Substitutions in a nanobody against a bacterial CULT domain

The target was a CULT domain-containing protein from bacteria.

Target sequence: MHTKRGSFCAGAGGNGKNAFHCFFCGLAITSSDRFTTISHSNIHCFTNPSGLRCEIYTFSSCPGAIPYGQPTDEHSWFPEFRWSLALCRQCKNHLGWHYTSISKLSKPRGFWGLLSYHLRTR

Starting nanobody, numbered sequentially like the target: DVQLVESGGGLVQPGGSLRLSCAASGRTLSTYAMGWFRQAPGKEREFVVAILPDGSTSDAVSLEGRFTISRDNAKNTVYLQINSLRPEDTAVYYCASGHLLYYPSGRVVFTVRYWGQGTLVTVSS

This is the structural model for those sequences.
Amino acid sequence: MHTKRGSFCAGAGGNGKNAFHCFFCGLAITSSDRFTTISHSNIHCFTNPSGLRCEIYTFSSCPGAIPYGQPTDEHSWFPEFRWSLALCRQCKNHLGWHYTSISKLSKPRGFWGLLSYHLRTR
Amino acid sequence: DVQLVESGGGLVQPGGSLRLSCAASGRTLSTYAMGWFRQAPGKEREFVVAILPDGSTSDAVSLEGRFTISRDNAKNTVYLQINSLRPEDTAVYYCASGHLLYYPSGRVVFTVRYWGQGTLVTVSS
């Protein structure tokens, strides 16, 4: 049964995998069975220098996204990884970042960090 | 293809106000960021302001909030309200559609896919 403040909410332990769609055009981007743990979590919150708060889900694969640009470690929120932009494959809106490991020996070799507010379920 | 047609430019006096319009073809506003750029004589084209399909906006900090973007989805049209006009605002104003890219450094870049033809704004006494 549901509860008070901080109470149980839909989606926390759902009854199946959830598809994540592009907020802007509805293309299926990835799904909850592709969550991957980076630094002990699949959810990360960062604030960039301009004060913008970024809540990021991390995924092992995102078939509906495409990386854009040369990977760089400048201002990377994940120090062992370089980032490139991640765009929706269909509408090209910015969804987040694709990360690739700096070290050839590190695991994972890559992952996707997508902005939660640029995705929607169903 | 997207077509963008600006209108509303003209001659105004310093301190005045002007509203530019950009009519877009098709269903552009529901998918693309829309924005305004300007190019003053002898200068490079510069970003002014943009609006995303979700209604959020981003503007050039140097413009001190004098430039406000809005949209009317039913008319497939975006607007630029320019207040407290100054002589340095004299430029050709371009409507654009494309995508906003947010960088971890805090930098925001408008990647333009389609340009309008431009409308001239002249601020002179």

All structures were computed, and each effect comes from comparing modelled interfaces, with nothing measured.

The first variant, T31I in CDR1, was predicted to bind more tightly. Threonine and isoleucine made the same backbone hydrogen bond to target N93, so the contacts did not explain the gain, though a more hydrophobic side chain may have suited the site. T31I became the baseline.

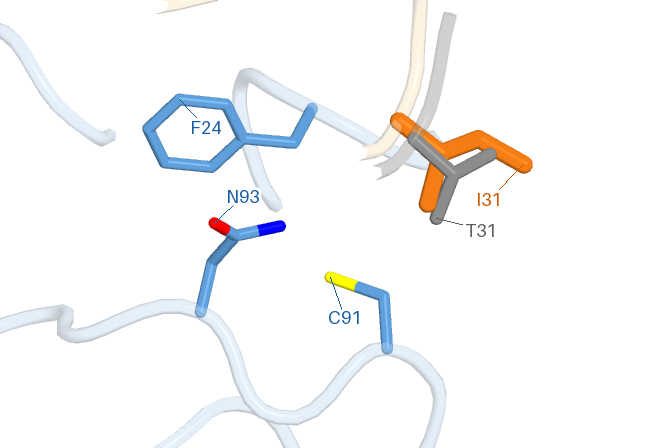
T31I near target F24, C91 and N93, with the old side chain gray, the new one orange and target residues blue. The close-ups each come from a single predicted structure, whose polar contacts are dashed; the description keeps to bonds found in a majority of the models.

With I31L at the same position, predicted affinity was essentially unchanged. Leucine preserved the bond to target N93 and added a contact with target C25, to no evident benefit. The site apparently accepted either aliphatic shape, and I31 stayed.

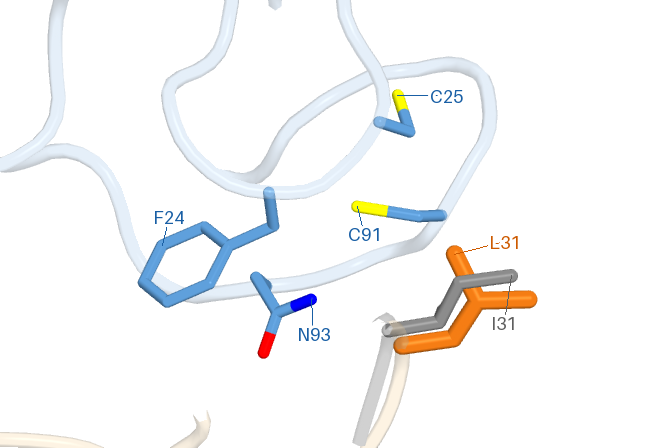
I31L with target F24, C25, C91 and N93.

D54Y, in CDR2, ranked about level with the baseline. Aspartate had rested against target F23, whereas tyrosine only grazed F23 and F24, and binder Y103 lost its contact with target L85. An aromatic ring beside two phenylalanines might seem a natural fit, but this one never stacked closely against them. D54 was retained.

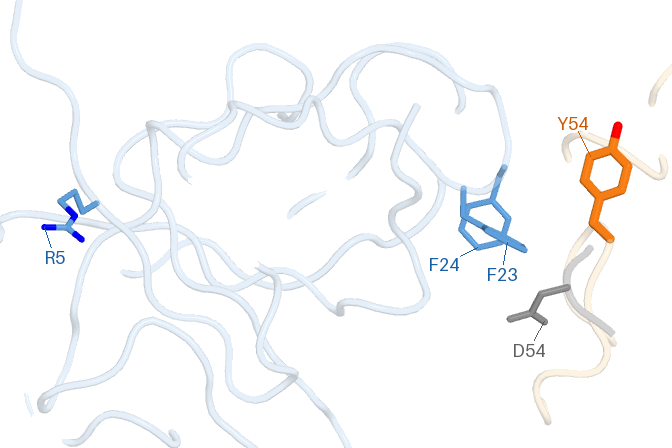
D54Y with target R5, F23 and F24.

Computed binding dropped sharply with Y102P in CDR3. The tyrosine had lain against target L52 and H94 while its backbone hydrogen-bonded to target H94 and W97. The proline variant could not be placed reliably on the target. Proline lacks both the ring that made those contacts and an amide hydrogen, and it restricts the backbone, any of which could have contributed.

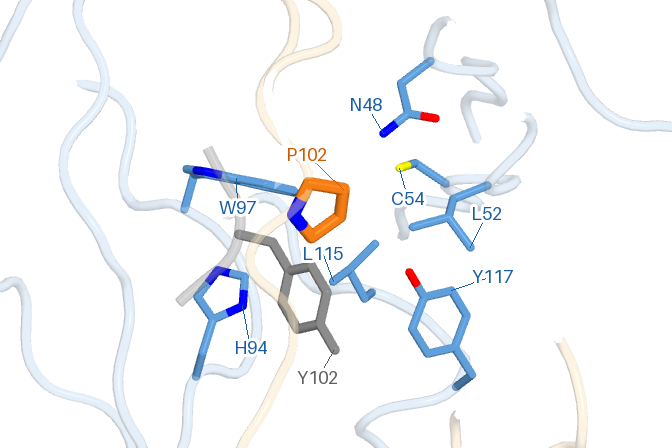
Y102P among target N48, L52, C54, H94, W97, L115 and Y117.

G106K, further along CDR3, was predicted to bind far more weakly. Glycine had formed a backbone hydrogen bond to target S50, and with lysine the model found no convincing binding mode. The loop probably ran too close to the target to admit a side chain, or needed a conformation that glycine adopts most easily.

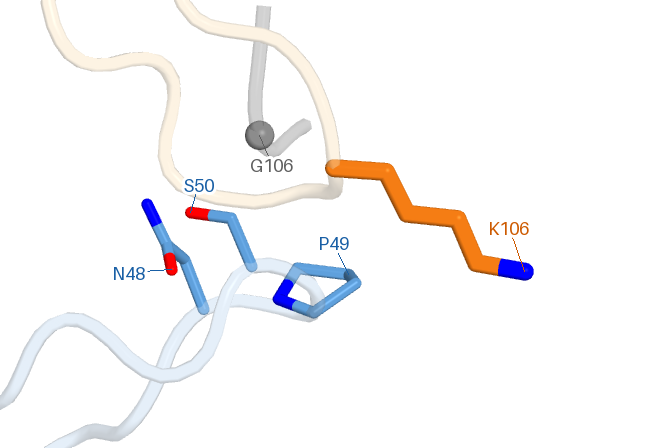
G106K beside target N48, P49 and S50.

Predicted affinity rose with L52N in the binder's CDR2. Leucine had only brushed target F24, and asparagine made similarly light contact with F24 and H118. The clearer change was nearby, where binder D54 gained a hydrogen bond to target H118. The compact polar residue may have let the loop settle into a better position. L52N joined T31I in the baseline.

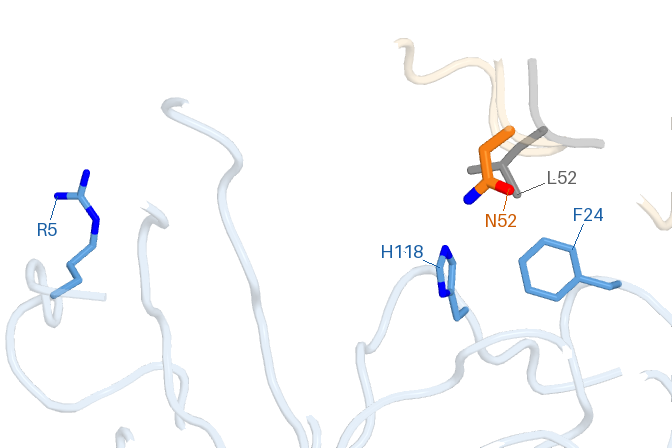
L52N with target R5, F24 and H118.

P104K in CDR3 ranked far worse. Proline had nestled among target H75, W77, W83 and W97, and the lysine variant yielded no trustworthy complex. A small, rigid, nonpolar ring suits such an aromatic pocket, whereas a long charged chain would probably be hard to bury there and would leave the loop more flexible.

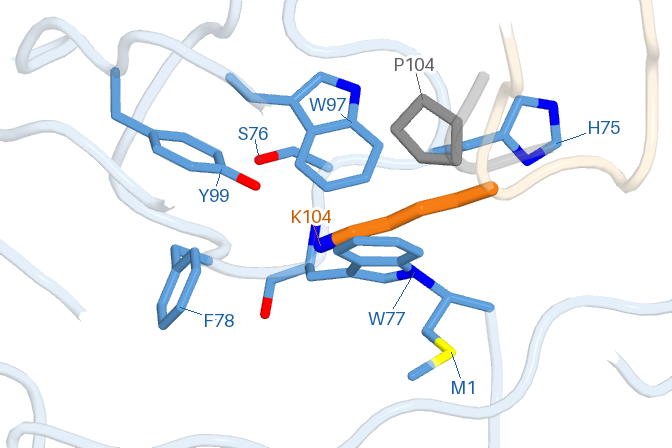
P104K laid onto the earlier design's pose, with target M1, H75, S76, W77, F78, W97 and Y99.

The neighboring substitution S105A was expected to reduce affinity. Serine and alanine both touched target H75, so the contacts offered no explanation. The hydroxyl may have helped through solvation or loop shape, and S105 was kept.

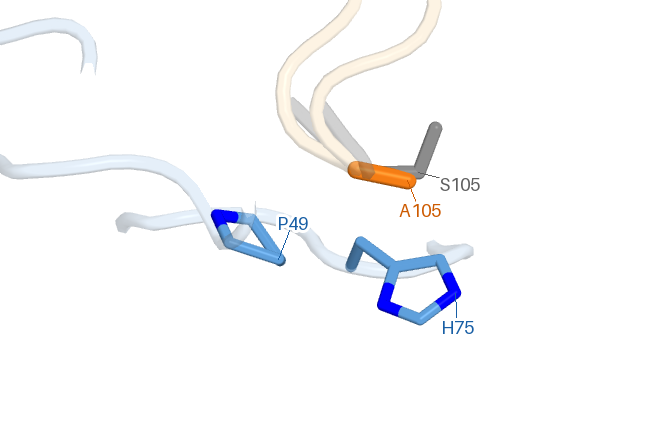
S105A with target P49 and H75.

P53G, in CDR2, was predicted to bind much more tightly. Proline had pressed against target F24, while glycine only skimmed F23 and F24. However, binder I31 and N52 both came into close contact with F24. Removing the ring plausibly gave these neighbors the room or flexibility to close around the phenylalanine. The baseline became T31I/L52N/P53G.

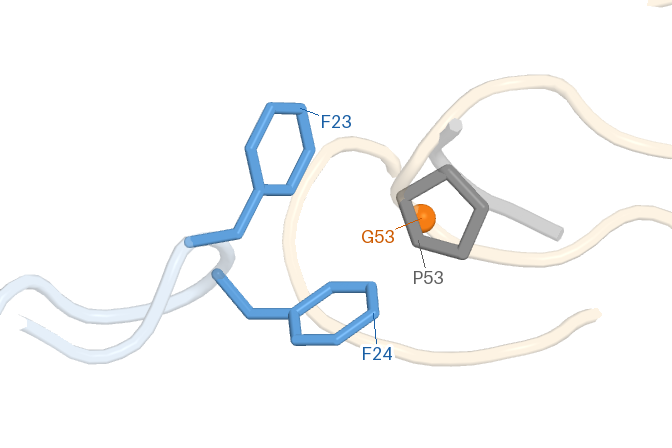
P53G beside target F23 and F24.

With G106L in CDR3, predicted affinity fell steeply. In this baseline, glycine lay lightly along target N48, P49 and S50. Leucine made firmer contact with P49, but binder I31, F47 and S56 lost their contacts with target F24, M1 and R5, respectively. Together with the lysine result, this suggested that a bulky side chain here, charged or not, disturbed the fit of the whole nanobody.

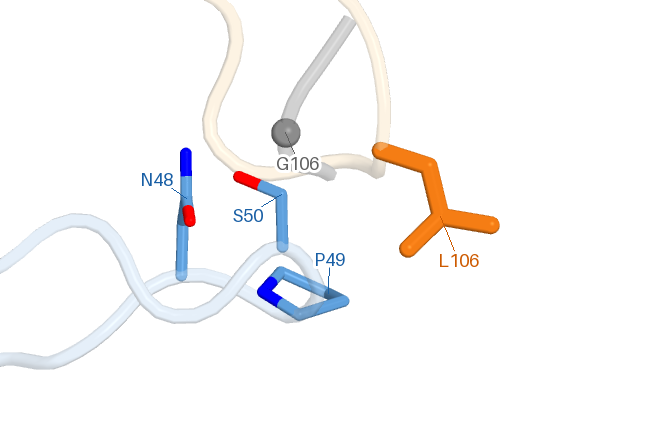
G106L beside target N48, P49 and S50.

Y103F in CDR3 left computed binding about where it was. Tyrosine had contacted target W83 and L85, and phenylalanine kept only the W83 contact. The hydroxyl therefore seemed dispensable on this hydrophobic surface, but removing it brought no advantage, and Y103 remained.

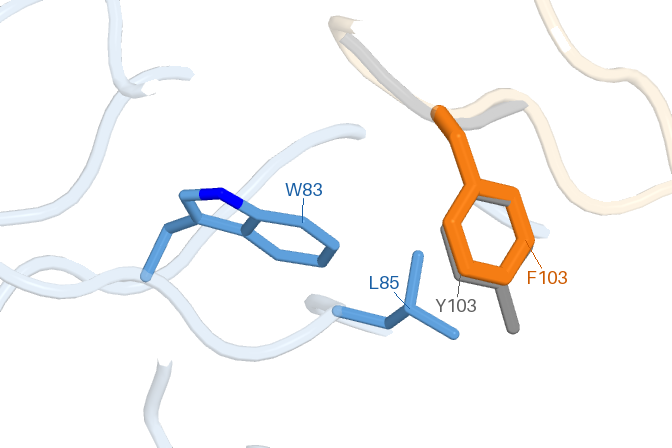
Y103F with target W83 and L85.

N52K in CDR2 was expected to reduce affinity greatly. Asparagine had sat against target F24, whereas lysine hydrogen-bonded to target H118, which binder Y102 now also touched. In exchange, binder D54 lost its own bond to H118, I31 left target F24, and framework residue F47 left target M1. The long side chain appeared to take over its neighbor's partner and unsettle the surrounding interface. Asparagine, shorter than lysine and more polar than leucine, stayed.

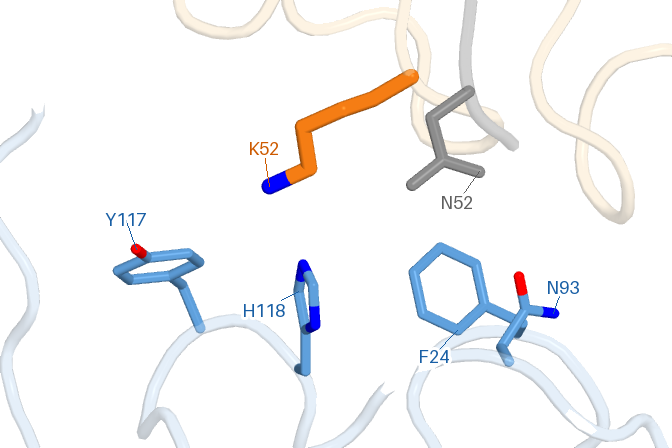
N52K with target F24, N93, Y117 and H118.

Next door, G53I ranked far below the baseline. Glycine had made only glancing contact with target F23 and F24, and isoleucine left the nanobody without a dependable placement. As with the original proline, a side chain here probably obstructed the close approach to F24 or constrained the turn.

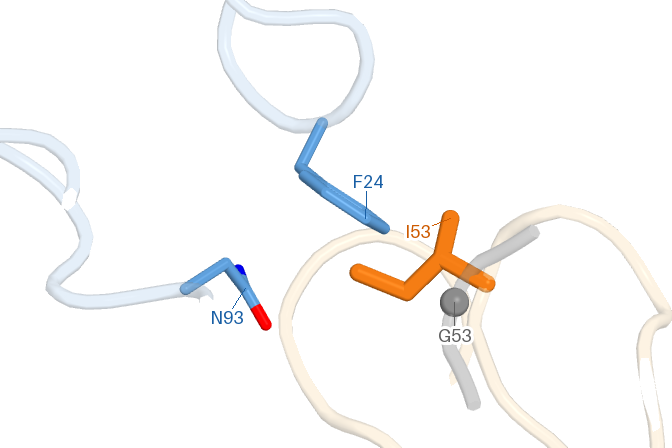
G53I with target F24 and N93.

Computed binding went down with V108W in CDR3. Valine had touched target M1, but tryptophan found no lasting partner. Binder F47 also lost M1, while N52 lost target F24 and S56 lost target R5. The large indole may have been difficult to accommodate beside the target's N-terminus.

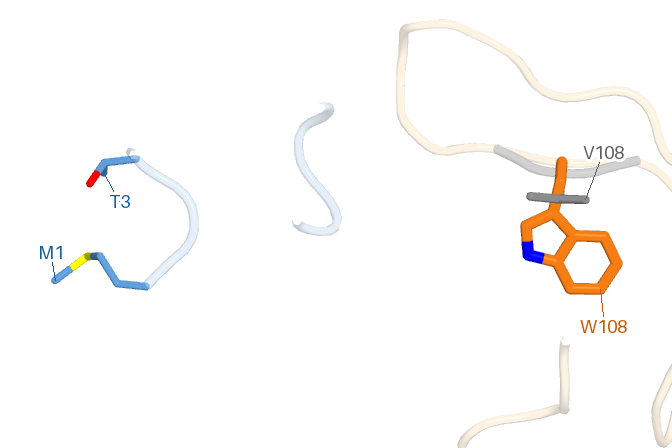
V108W near target M1 and T3.

T57N in CDR2 was predicted to bind much more weakly. Threonine had paired backbone to backbone with target K4, and asparagine held no consistent contact with the target. Also lost were the contacts of binder F47 with target M1 and S56 with target R5, and the bond from binder D54 to target H118. Beta-branched threonine favors an extended backbone more than asparagine does, so the substitution may have undone the pairing with the target's first strand.

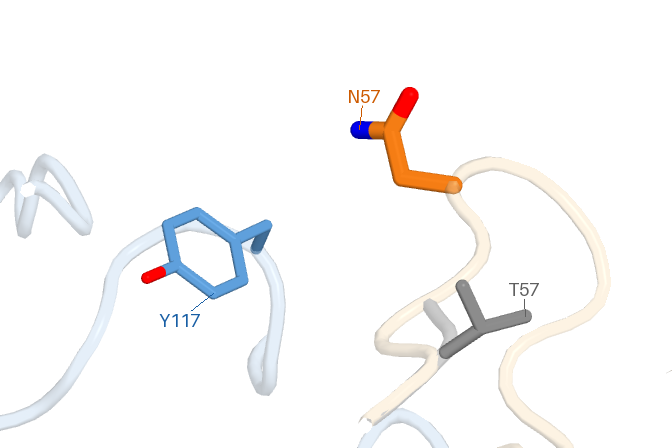
T57N with target Y117, showing the old binder laid onto the new pose.

V108F in CDR3 made no appreciable difference to predicted affinity. Like tryptophan, phenylalanine gave up valine's contact with target M1. Binder F47 and S58 lost M1 too, and N52 lost target F24. The contacts did not explain why these losses were tolerated, although the smaller ring may have been less disruptive than the indole. V108 was retained.

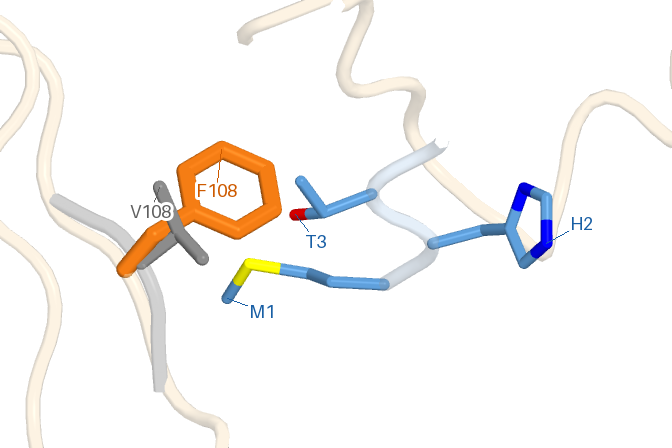
V108F near target M1, H2 and T3.

Y102T in CDR3 ranked worse than the baseline. Threonine kept the backbone hydrogen bond to target H94 but lost the one to W97, along with the ring's contact against H94. The decline was milder than proline had caused in an earlier baseline, suggesting that both the backbone bonding and the aromatic side chain contributed.

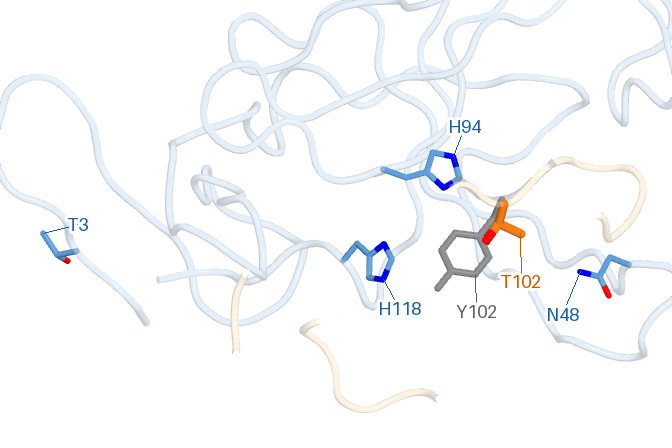
Y102T with target T3, N48, H94 and H118.

The best design overall was T31I/L52N/P53G, which was predicted to bind far more tightly than the starting nanobody and had a confidently modelled interface.

Final sequence: DVQLVESGGGLVQPGGSLRLSCAASGRTLSIYAMGWFRQAPGKEREFVVAINGDGSTSDAVSLEGRFTISRDNAKNTVYLQINSLRPEDTAVYYCASGHLLYYPSGRVVFTVRYWGQGTLVTVSS

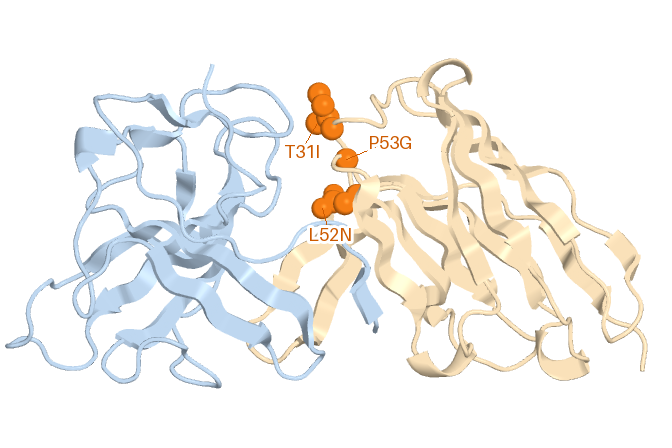
The final complex, with the target pale blue, the binder pale orange and the side chains that differ from the start as orange spheres.

The predictions favored keeping CDR3 as it began. Binder P104 filled the aromatic pocket of target H75, W77, W83 and W97, and Y102 supplied a ring against target H94 and backbone bonds to H94 and W97. Position 103 accepted tyrosine or phenylalanine against target W83, serine was preferred to alanine at 105, and only glycine was tolerated among the residues tried at 106. Binder H99, against target C91, K92 and N93, and L101, against target L85, also contributed contacts but were never varied.

Around target F24, the predictions favored an aliphatic residue at binder position 31, a compact polar one at 52 and glycine at 53. In that arrangement, binder D54 formed a salt bridge with target R5 and a hydrogen bond to H118. The rest of CDR2 followed the target's N-terminal strand, with binder T57 and D59 pairing through their backbones with target K4 and H2, and S56 and S58 hydrogen-bonding to target R5 and T3. Binder F47, V61 and V108 covered target M1.

The changes the predictions most disfavored were lysine at binder positions 52, 104 or 106, bulk at 53 or 106, proline at 102 and asparagine at 57, with smaller penalties for alanine at 105, threonine at 102 and tryptophan at 108. New aromatic rings at 54 and 108 brought no gain. Overall, the models favored side chains that left room for their neighbors to reach the target while preserving the backbone hydrogen bonds.